Engineer: How does a helical binder grip a surface that mixes hydrophobic strand residues with loops offering backbone groups and charges? That is the problem at this site on a molybdenum-pterin-binding protein from Burkholderiales.

The target sequence is MQTSARNHLQGKVHAVHDGAVNTEVVLDLGEGQHLVAIVTKDSAHRLGLAAGKSAWALVKASWPILVEGAAPATSARNTLCGTIKAVTTGAVNTEVVLGLKGGAELVVMITTGSEKTLGLKVGDAACALIKATHVILGVD

The starting 89-residue minibinder is SNPAEEEDRADWAEEELNFIQARIDKGEVSSRKLTKQYLGIVAQIIDQLEEMKQQTALVERLLKMGKSYFGQLKVRMAAAEAADAAANQ

This is the structural model for those sequences.
């Protein structure tokens, strides 16, 4: 699938928690890694989201925030941690590839100025912070 | 990007900036490592806000907040670096 979104993470629904207007979905990505998505109740119903269902998560590359090392306390519901596999520095933007457990990768696009502020290097431990409402869910 | 998407991203920027400022106000941002991590988070938030097509009053206010917090964190980093340099003399 060719989209402007670079990240398609396959998983299985671990839990669904209904709220008044929205539904929280916990997606199991394997290797003890989870991703929380907040979707509308209508969307959760139309997609048939229930524990055990296979689903994928789409995350645009420019939406995650990168942190070196172990994640500090933040307001983000999702923290996906791993090792920096690649840093491709452009004139304006830098593409960072974060290797997750089990071989999955997360691509994050930041400005080159922010890359310099962060000082990320290949081989460094790092985490991506992802807001639950920035996770788009789909089923096959 | 569409206006609803940018509004949601601005709302998260506000949540995160408020969270970081609250920790600064409580004296909980005391280590060099944590200060550097928050500096990087604030830098990325500023970048995301500056790239928005909808430069609303909220986004302008959040940019002022972010730049102020970035400045505060930079001062803390410079002080930590100066203290390390003095200790090594």
């Amino acid at each position: 699938m060719q989209t402007s979104a670079r990240n398609h993470l396959q998983g299985k629904v671990h839990a669904v928690h209904d709220g008044a207007v929205n539904t929280e979905v916990v997606l199991d990505l394997g290797e003890g890694q989870h991703l929380v998505a907040i979707v509308t109740k209508d969307s959760a119903h139309r997609l048939g989201l229930a524990a055990g269902k296979s689903a994928w998560a789409l995350v645009k590359a420019s939406w995650p925030i990168l942190v070196e090392g172990a994640a500090p306390a933040t307001s983000a519901r999702n923290t996906l941690c791993g090792t920096i596999k690649a840093v491709t520095t452009g004139a304006v933007n830098t593409e960072v590839v974060l290797g997750l457990k089990g071989g999955a990768e997360l691509v994050v696009m930041i400005t080159t100025g922010s890359e310099k502020t962060l000082g990320l290097k290949v081989g460094d431990a790092a985490c991506a912070l992802i807001k639950a409402t920035h996770v788009i869910l789909g089923v096959d | 990007s569409n206006p609803a998407e940018e509004e949601d991203r601005a709302d998260w920027a506000e949540e995160e900036l408020n969270f970081i400022q609250a920790r600064i106000d409580k004296g909980e941002v005391s280590s060099r490592k944590l200060t550097k991590q928050y500096l990087g988070i604030v830098a990325q938030i500023i970048d995301q806000l500056e790239e928005m097509k909808q430069q609303t009053a909220l986004v302008e206010r959040l940019l002022k907040m972010g730049k102020s917090y970035f400045g505060q964190l930079k001062v803390r980093m410079a002080a930590a670096e100066a203290a390390d340099a003095a200790a090594n003399q």

Analyst: The binder approaches with its first two helices. All structures and binding effects here are predicted by computation, with none measured in a laboratory. Each variant is compared with the incumbent, the best design so far.

Engineer: What happens with histidine in place of Glu5 and proline in place of Arg9, on binder helix 1?

Analyst: The variant ranks far worse. Glu5 normally pairs with target Lys60, and both original residues rest against target Trp63. No reliable pose emerges, but losing the charge pair and putting proline in a helix are plausible causes.

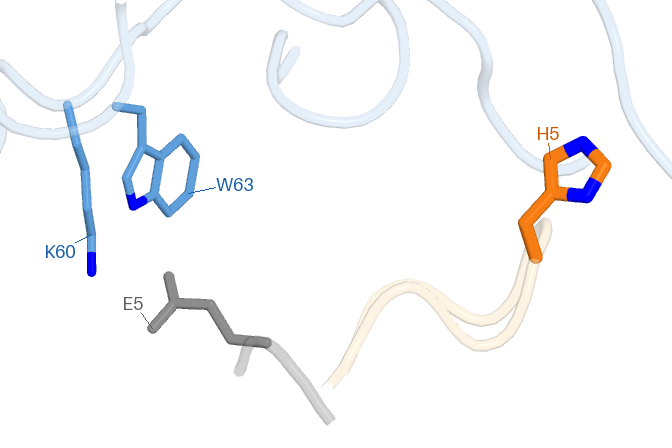
Histidine in place of Glu5, overlaid on the earlier pose near target Lys60 and Trp63, with the old side chain gray, the new orange and the target blue. The close-ups each come from a single predicted structure, whose polar contacts are dashed; some don't hold up in repeat predictions, and the text doesn't count them.

Engineer: And aspartate in place of Glu16, with valine in place of Gln44 on helix 2?

Analyst: Predicted affinity decreases sharply. Glu16 hydrogen-bonds to target Ser75, and Gln44 to the backbone of target Leu66. Both replacements are shorter, and valine lacks a polar tip, so those bonds may be lost, though the binder's placement is uncertain.

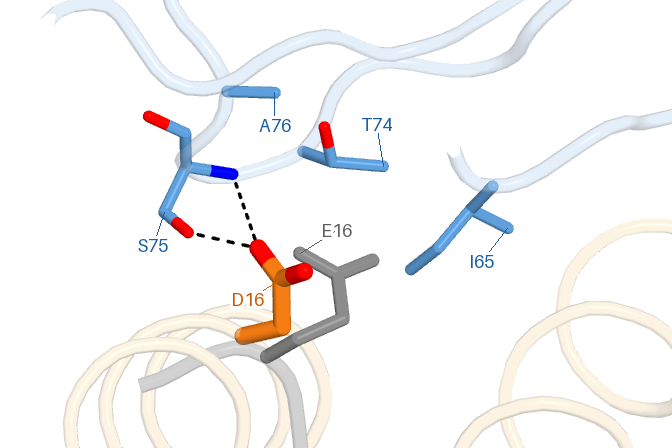
Aspartate in place of Glu16, near target Thr74 and Ser75.

Engineer: What about tyrosine in place of Gln37 and isoleucine in place of Tyr38, on helix 2?

Analyst: These are predicted to impair binding severely. The originals lie against target Pro72 and bond to the target backbone, Gln37 at Glu68 and Ala70, Tyr38 at Ala73. The replacements probably cannot reproduce that geometry, but there is no dependable structure to check.

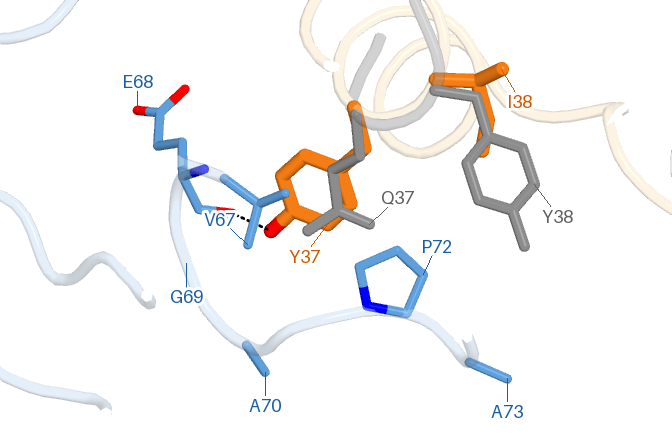
Tyrosine in place of Gln37 and isoleucine in place of Tyr38, near target Glu68, Pro72 and Ala73.

Engineer: Suppose proline in place of Arg9 comes with tyrosine in place of Asp47?

Analyst: That ranks far worse. Tyr47 still touches target Thr111 but forfeits aspartate's hydrogen bonds to it and Ser114. On helix 1, Pro9 and Glu5 make no contact with target Trp63, and the salt bridge to target Lys60 disappears.

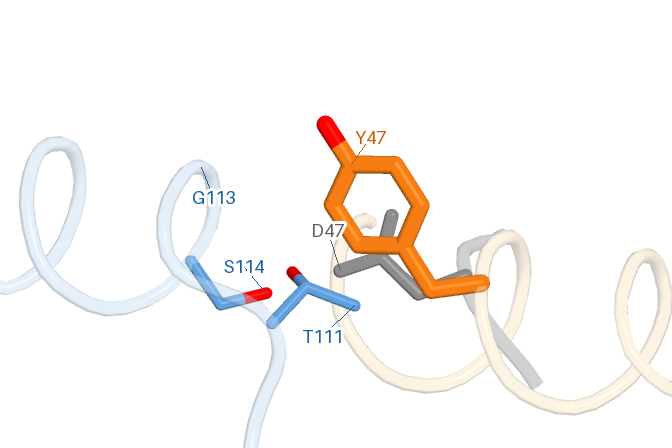
Tyrosine in place of Asp47, near target Thr111 and Ser114.

Engineer: How about isoleucine in place of Glu16 and serine in place of Gln37?

Analyst: Predicted affinity is essentially unchanged, so the starting design stays. Ile16 only grazes the target, and Ser37 keeps contact with target Pro72 without glutamine's bonds to the backbone. The contacts do not explain why these losses cost so little.

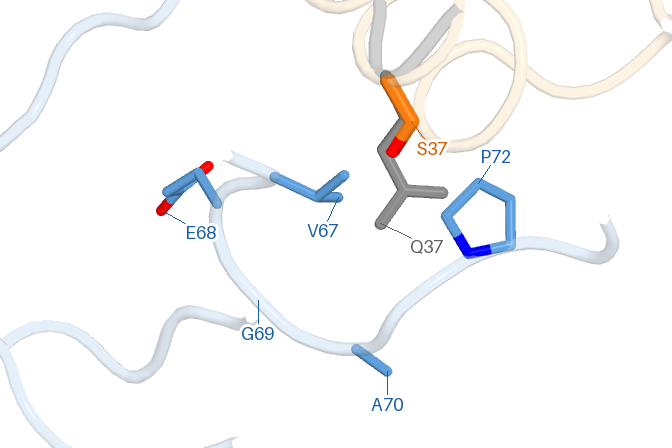
Serine in place of Gln37, near target Glu68, Ala70 and Pro72.

Engineer: Glycine in place of Phe19, with tyrosine in place of Lys36?

Analyst: The variant ranks about level and is not kept. Gly19 gives up packing on target Ala73 and Thr74, while Tyr36 loses the salt bridge to target Glu68. Its new contacts at target Thr117 and Leu118 may compensate, as may binder Arg23 reaching target Ala73.

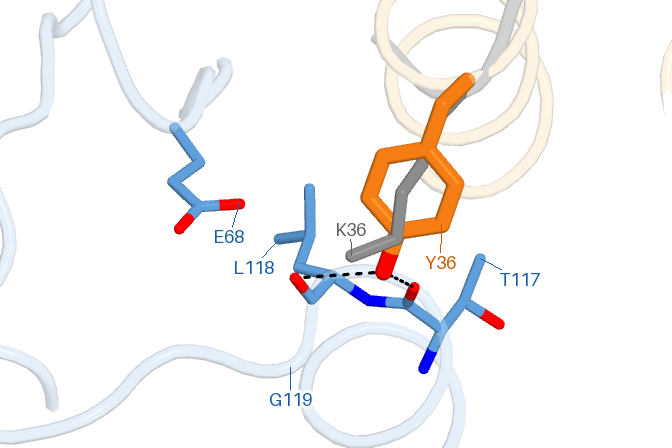
Tyrosine in place of Lys36, near target Glu68, Thr117 and Leu118.

Engineer: What of phenylalanine in place of Trp12 and histidine in place of Ala43?

Analyst: This outperforms the starting design in silico and becomes the incumbent. Phe12 retains packing against target Ile65, Ala76, Lys131 and His134, though it loses Leu129 and the Ser75 bond. Where alanine hardly reaches the target helix, His43 lies against its Gly113, Ser114 and Thr117 and hydrogen-bonds to Thr117. Filling that space may help, but neither mutation is tested alone.

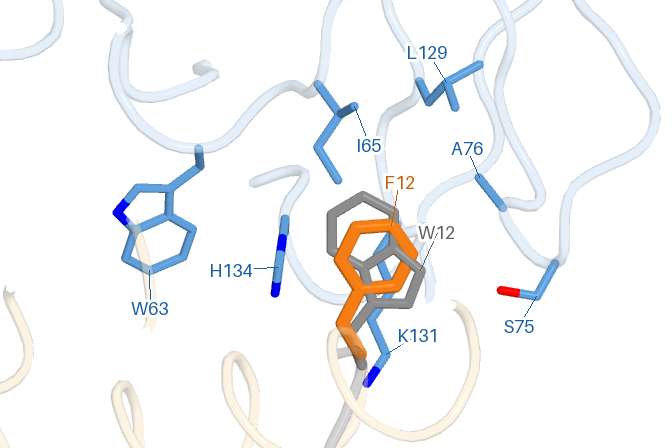
Phenylalanine in place of Trp12, near target Ile65, Ala76, Lys131 and His134.

Engineer: From there, tyrosine in place of Phe19 and glycine in place of Gln48?

Analyst: A weaker binder is expected. Tyr19 keeps target Ala73 and Thr74 but loses Ser75. Gly48 removes the hydrogen bonds to the backbone of target Ser62 and Trp63, and its flexibility could also loosen helix 2.

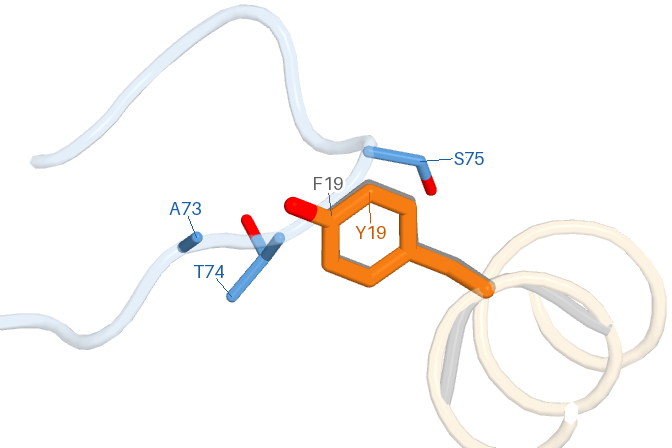
Tyrosine in place of Phe19, near target Ala73, Thr74 and Ser75.

Engineer: And glutamate in place of Ile41, with methionine in place of Glu51?

Analyst: The pair ranks far worse, without a trustworthy pose. Glu51 has no lasting target contact, whereas Ile41 sits against target Ile65, Val67 and Leu129. Burying a carboxylate on that hydrophobic patch would strip away its water, which is the likelier problem.

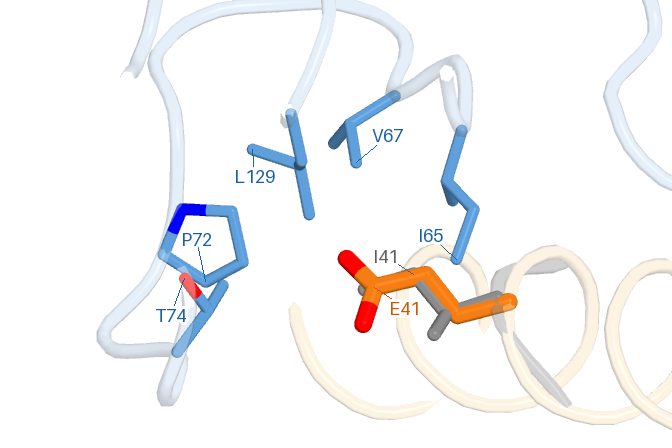
Glutamate in place of Ile41, overlaid on the earlier pose near target Ile65, Val67 and Leu129.

Engineer: What follows from phenylalanine in place of Leu34 and valine in place of Lys36?

Analyst: Predicted affinity decreases. Phe34 meets target Pro72 just as leucine does. Short, uncharged Val36 loses the salt bridge to target Glu68 and the bond to the target's Leu118 backbone. Unlike the earlier tyrosine it offers nothing in exchange, which may explain the difference.

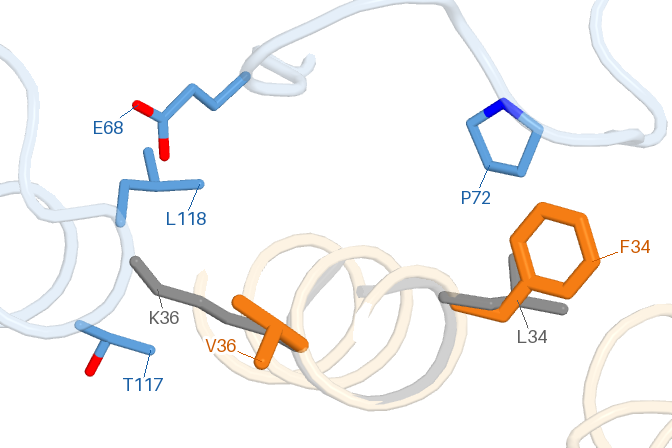
Valine in place of Lys36 and phenylalanine in place of Leu34, near target Glu68, Pro72 and Leu118.

Engineer: Glutamine in place of Tyr38, and leucine in place of Ile41?

Analyst: These perform about equally with the incumbent in silico, and it stays. Gln38 loses the bond to target Ala73, and Leu41 keeps only Val67 of the target's hydrophobic patch. New contacts between binder Glu15 and target Ser75 may offset this.

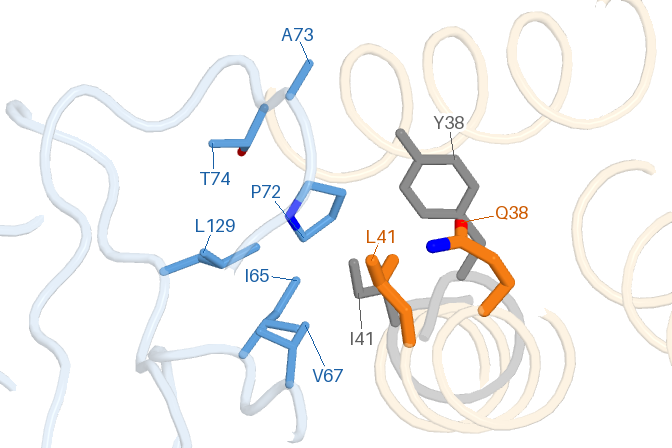
Leucine in place of Ile41 and glutamine in place of Tyr38, near target Val67, Pro72 and Ala73.

Engineer: How does tryptophan in place of Gly40 fare with leucine in place of Gln44?

Analyst: It underperforms badly in silico, with no reliable placement. Gly40 lies close to target Thr117 and Leu118, so an indole ring may not fit. Leucine also lacks the amide that bonds Gln44 to the backbone of target Leu66.

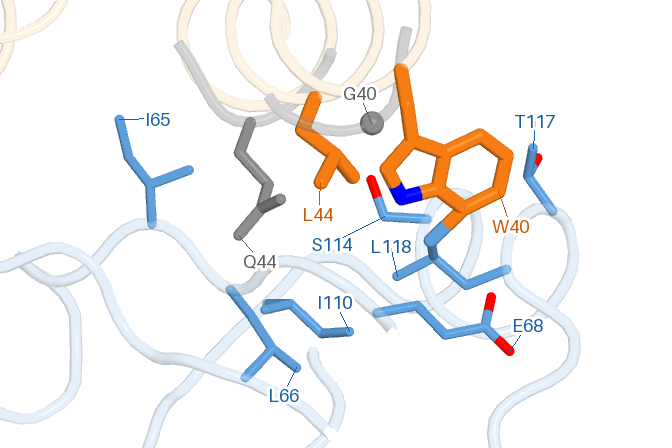
Leucine in place of Gln44 and tryptophan in place of Gly40, near target Leu66, Thr117 and Leu118.

Engineer: And tyrosine in place of Arg9, with histidine in place of Gln48?

Analyst: That ranks worse. Tyr9 preserves packing on target Trp63, but His48 merely brushes target Ser62 and Trp63. Its rigid ring may be unable to reach their backbone as glutamine does. Binder Gln37 and Gln44 lose some packing too.

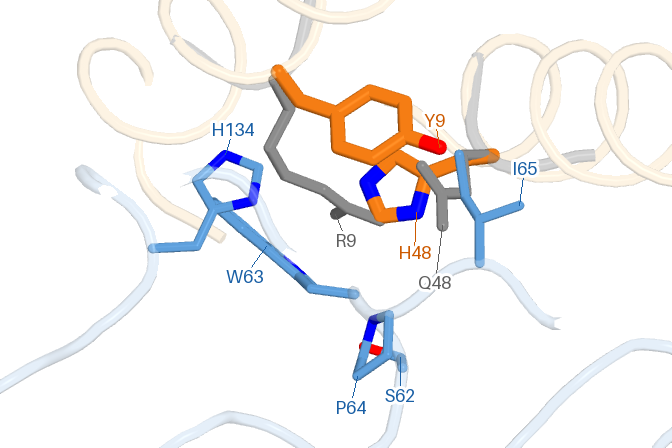
Histidine in place of Gln48 and tyrosine in place of Arg9, near target Ser62 and Trp63.

Engineer: What about serine in place of Asp8, and lysine in place of Glu60 on helix 3?

Analyst: Predicted affinity increases, and both mutations join the incumbent. Asp8's salt bridge to target Lys131 and bond to Thr133 give way to hydrogen bonds from Ser8 to target His134. Binder Arg9 gains a bond to the target's Ser62 backbone, and binder Glu16 to target Thr74, suggesting that helix 1 settles differently. Binder residue 60 has no lasting target contact either way, but its charge reversal could still contribute.

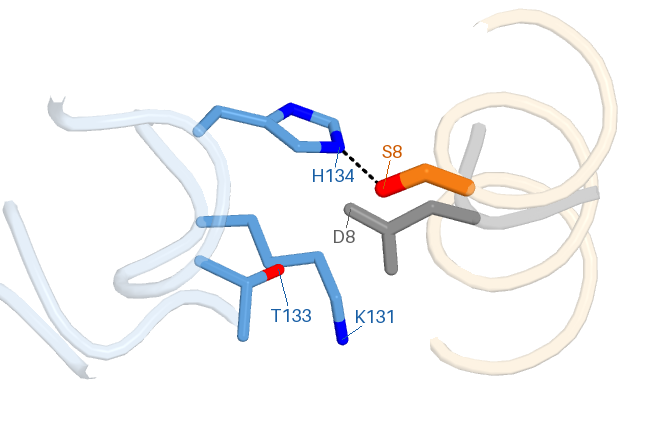
Serine in place of Asp8, near target Lys131, Thr133 and His134.

Engineer: From that design, asparagine in place of Arg9 and tryptophan in place of Gln37?

Analyst: This is expected to be a much weaker binder. Asn9 bonds to target His134 but abandons Ser62 and Trp63, perhaps for lack of reach. Trp37 keeps the bond to target Glu68 and loses the one to Ala70. Binder Ser8 and Glu16 also shed hydrogen bonds.

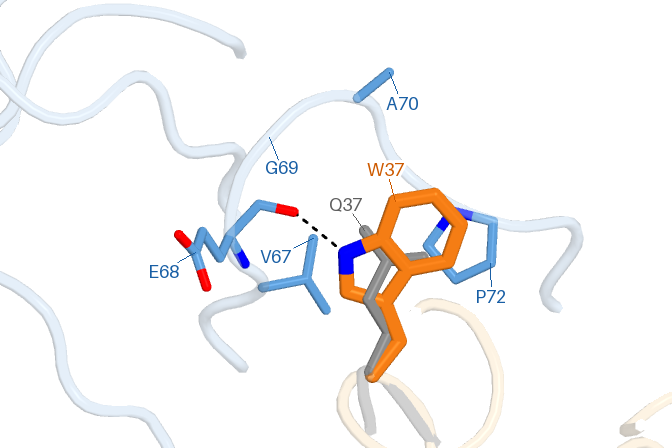
Tryptophan in place of Gln37, near target Glu68, Ala70 and Pro72.

Engineer: Glutamate in place of Phe12, with methionine in place of Gln48?

Analyst: Predicted affinity decreases steeply. Glu12 bonds to target Thr133 and His134 but leaves Ile65 and Ala76, nonpolar residues that presumably suit an aromatic ring better. Met48 has no amide to hold the backbone of target Ser62, and binder Ser8 and Arg9 lose their hydrogen bonds to the target.

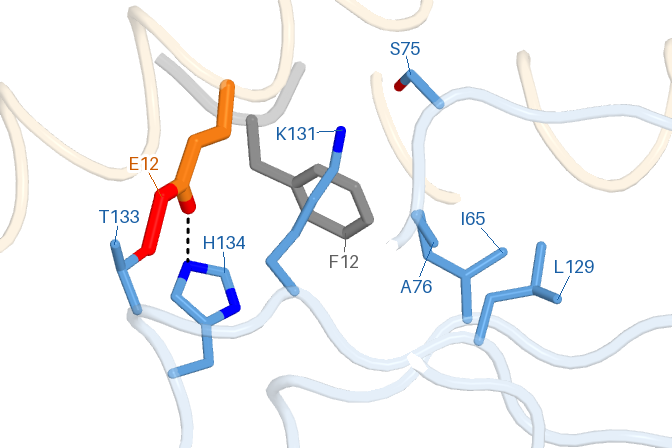
Glutamate in place of Phe12, near target Ile65, Ala76, Thr133 and His134.

Engineer: How about phenylalanine in place of Gln37 and tryptophan in place of Tyr38?

Analyst: The variant ranks far worse, and its pose is uncertain. Phenylalanine cannot make glutamine's hydrogen bonds, and tryptophan lacks tyrosine's hydroxyl. The added bulk may also crowd the target loop around Pro72.

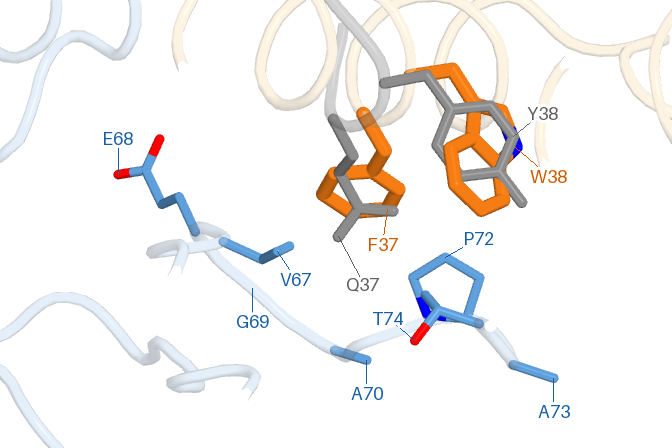
Phenylalanine in place of Gln37 and tryptophan in place of Tyr38, near target Ala70, Pro72 and Ala73.

Engineer: And histidine in place of Arg9, with methionine in place of Gln44?

Analyst: Together they are predicted to impair binding greatly. His9 still meets target Trp63, and Met44 covers target Ile65, Leu66 and Ile110, even adding Ser114. Yet the bonds to the target backbone at Ser62 and Leu66 vanish, suggesting that packing alone cannot replace them.

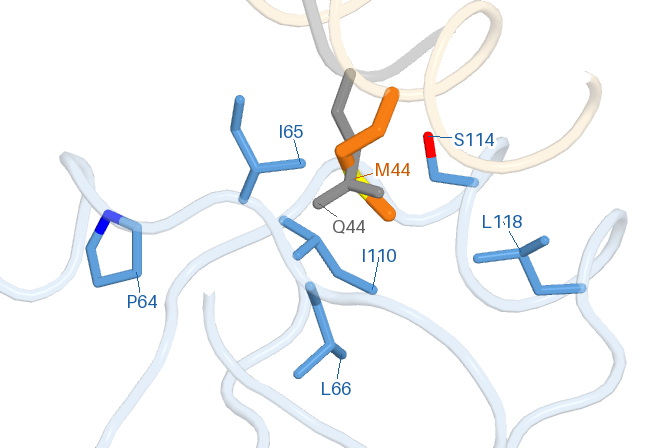
Methionine in place of Gln44, near target Ile65, Leu66, Ile110 and Ser114.

Engineer: What about leucine in place of Ile45 and threonine in place of Glu51?

Analyst: Predicted affinity holds about steady, and neither is adopted. Leu45 preserves the hydrophobic contact with target Ile65, while Thr51 gives up only a glancing approach to target Asn93 and Thr111.

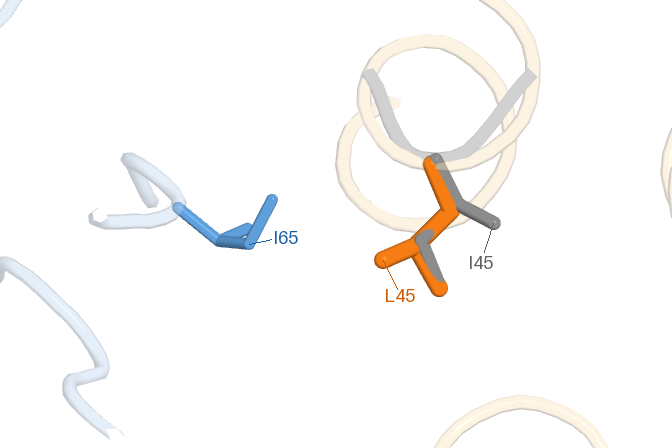
Leucine in place of Ile45, near target Ile65.

Engineer: Which design ranks best overall?

Analyst: The one carrying serine in place of Asp8, phenylalanine in place of Trp12, histidine in place of Ala43 and lysine in place of Glu60. It ranks far better than the start, and its interface is predicted with confidence.

Its sequence is SNPAEEESRADFAEEELNFIQARIDKGEVSSRKLTKQYLGIVHQIIDQLEEMKQQTALVKRLLKMGKSYFGQLKVRMAAAEAADAAANQ

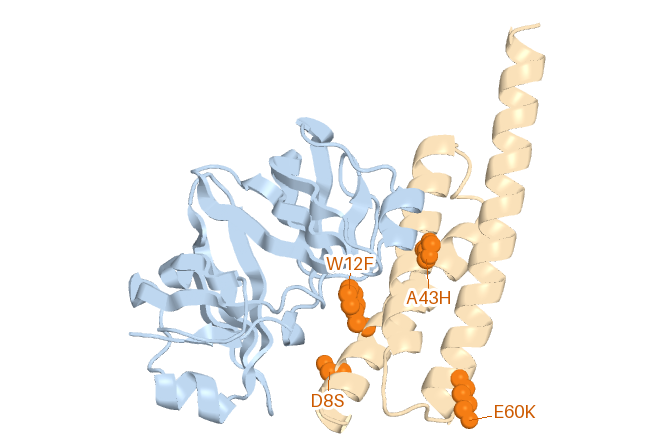
The final complex, with the target pale blue, the binder pale orange and side chains that differ from the start as orange spheres.

Engineer: So what does this target want from a binder?

Analyst: Every mutation comes paired, so individual roles are inferred. The predictions favor a nonpolar center, with an aromatic ring at binder position 12 and aliphatic side chains at 41 and 45, around target Ile65.

Around that center they favor long polar side chains that reach the target backbone: binder Gln44 to target Leu66, and binder Arg9 and Gln48 to target Ser62. Every variant replacing one of these ranks worse. The best design also sets binder His43 and Asp47 by the target stretch from Thr111 to Thr117, and binder Ser8 by target His134.

On the binder, the predictions argue against glutamate at 12 or 41, proline at 9, tryptophan at 40 and hydrophobic substitutes at 44. At 37 they favor keeping glutamine and tolerate serine, while every variant with an aromatic ring there ranks far worse.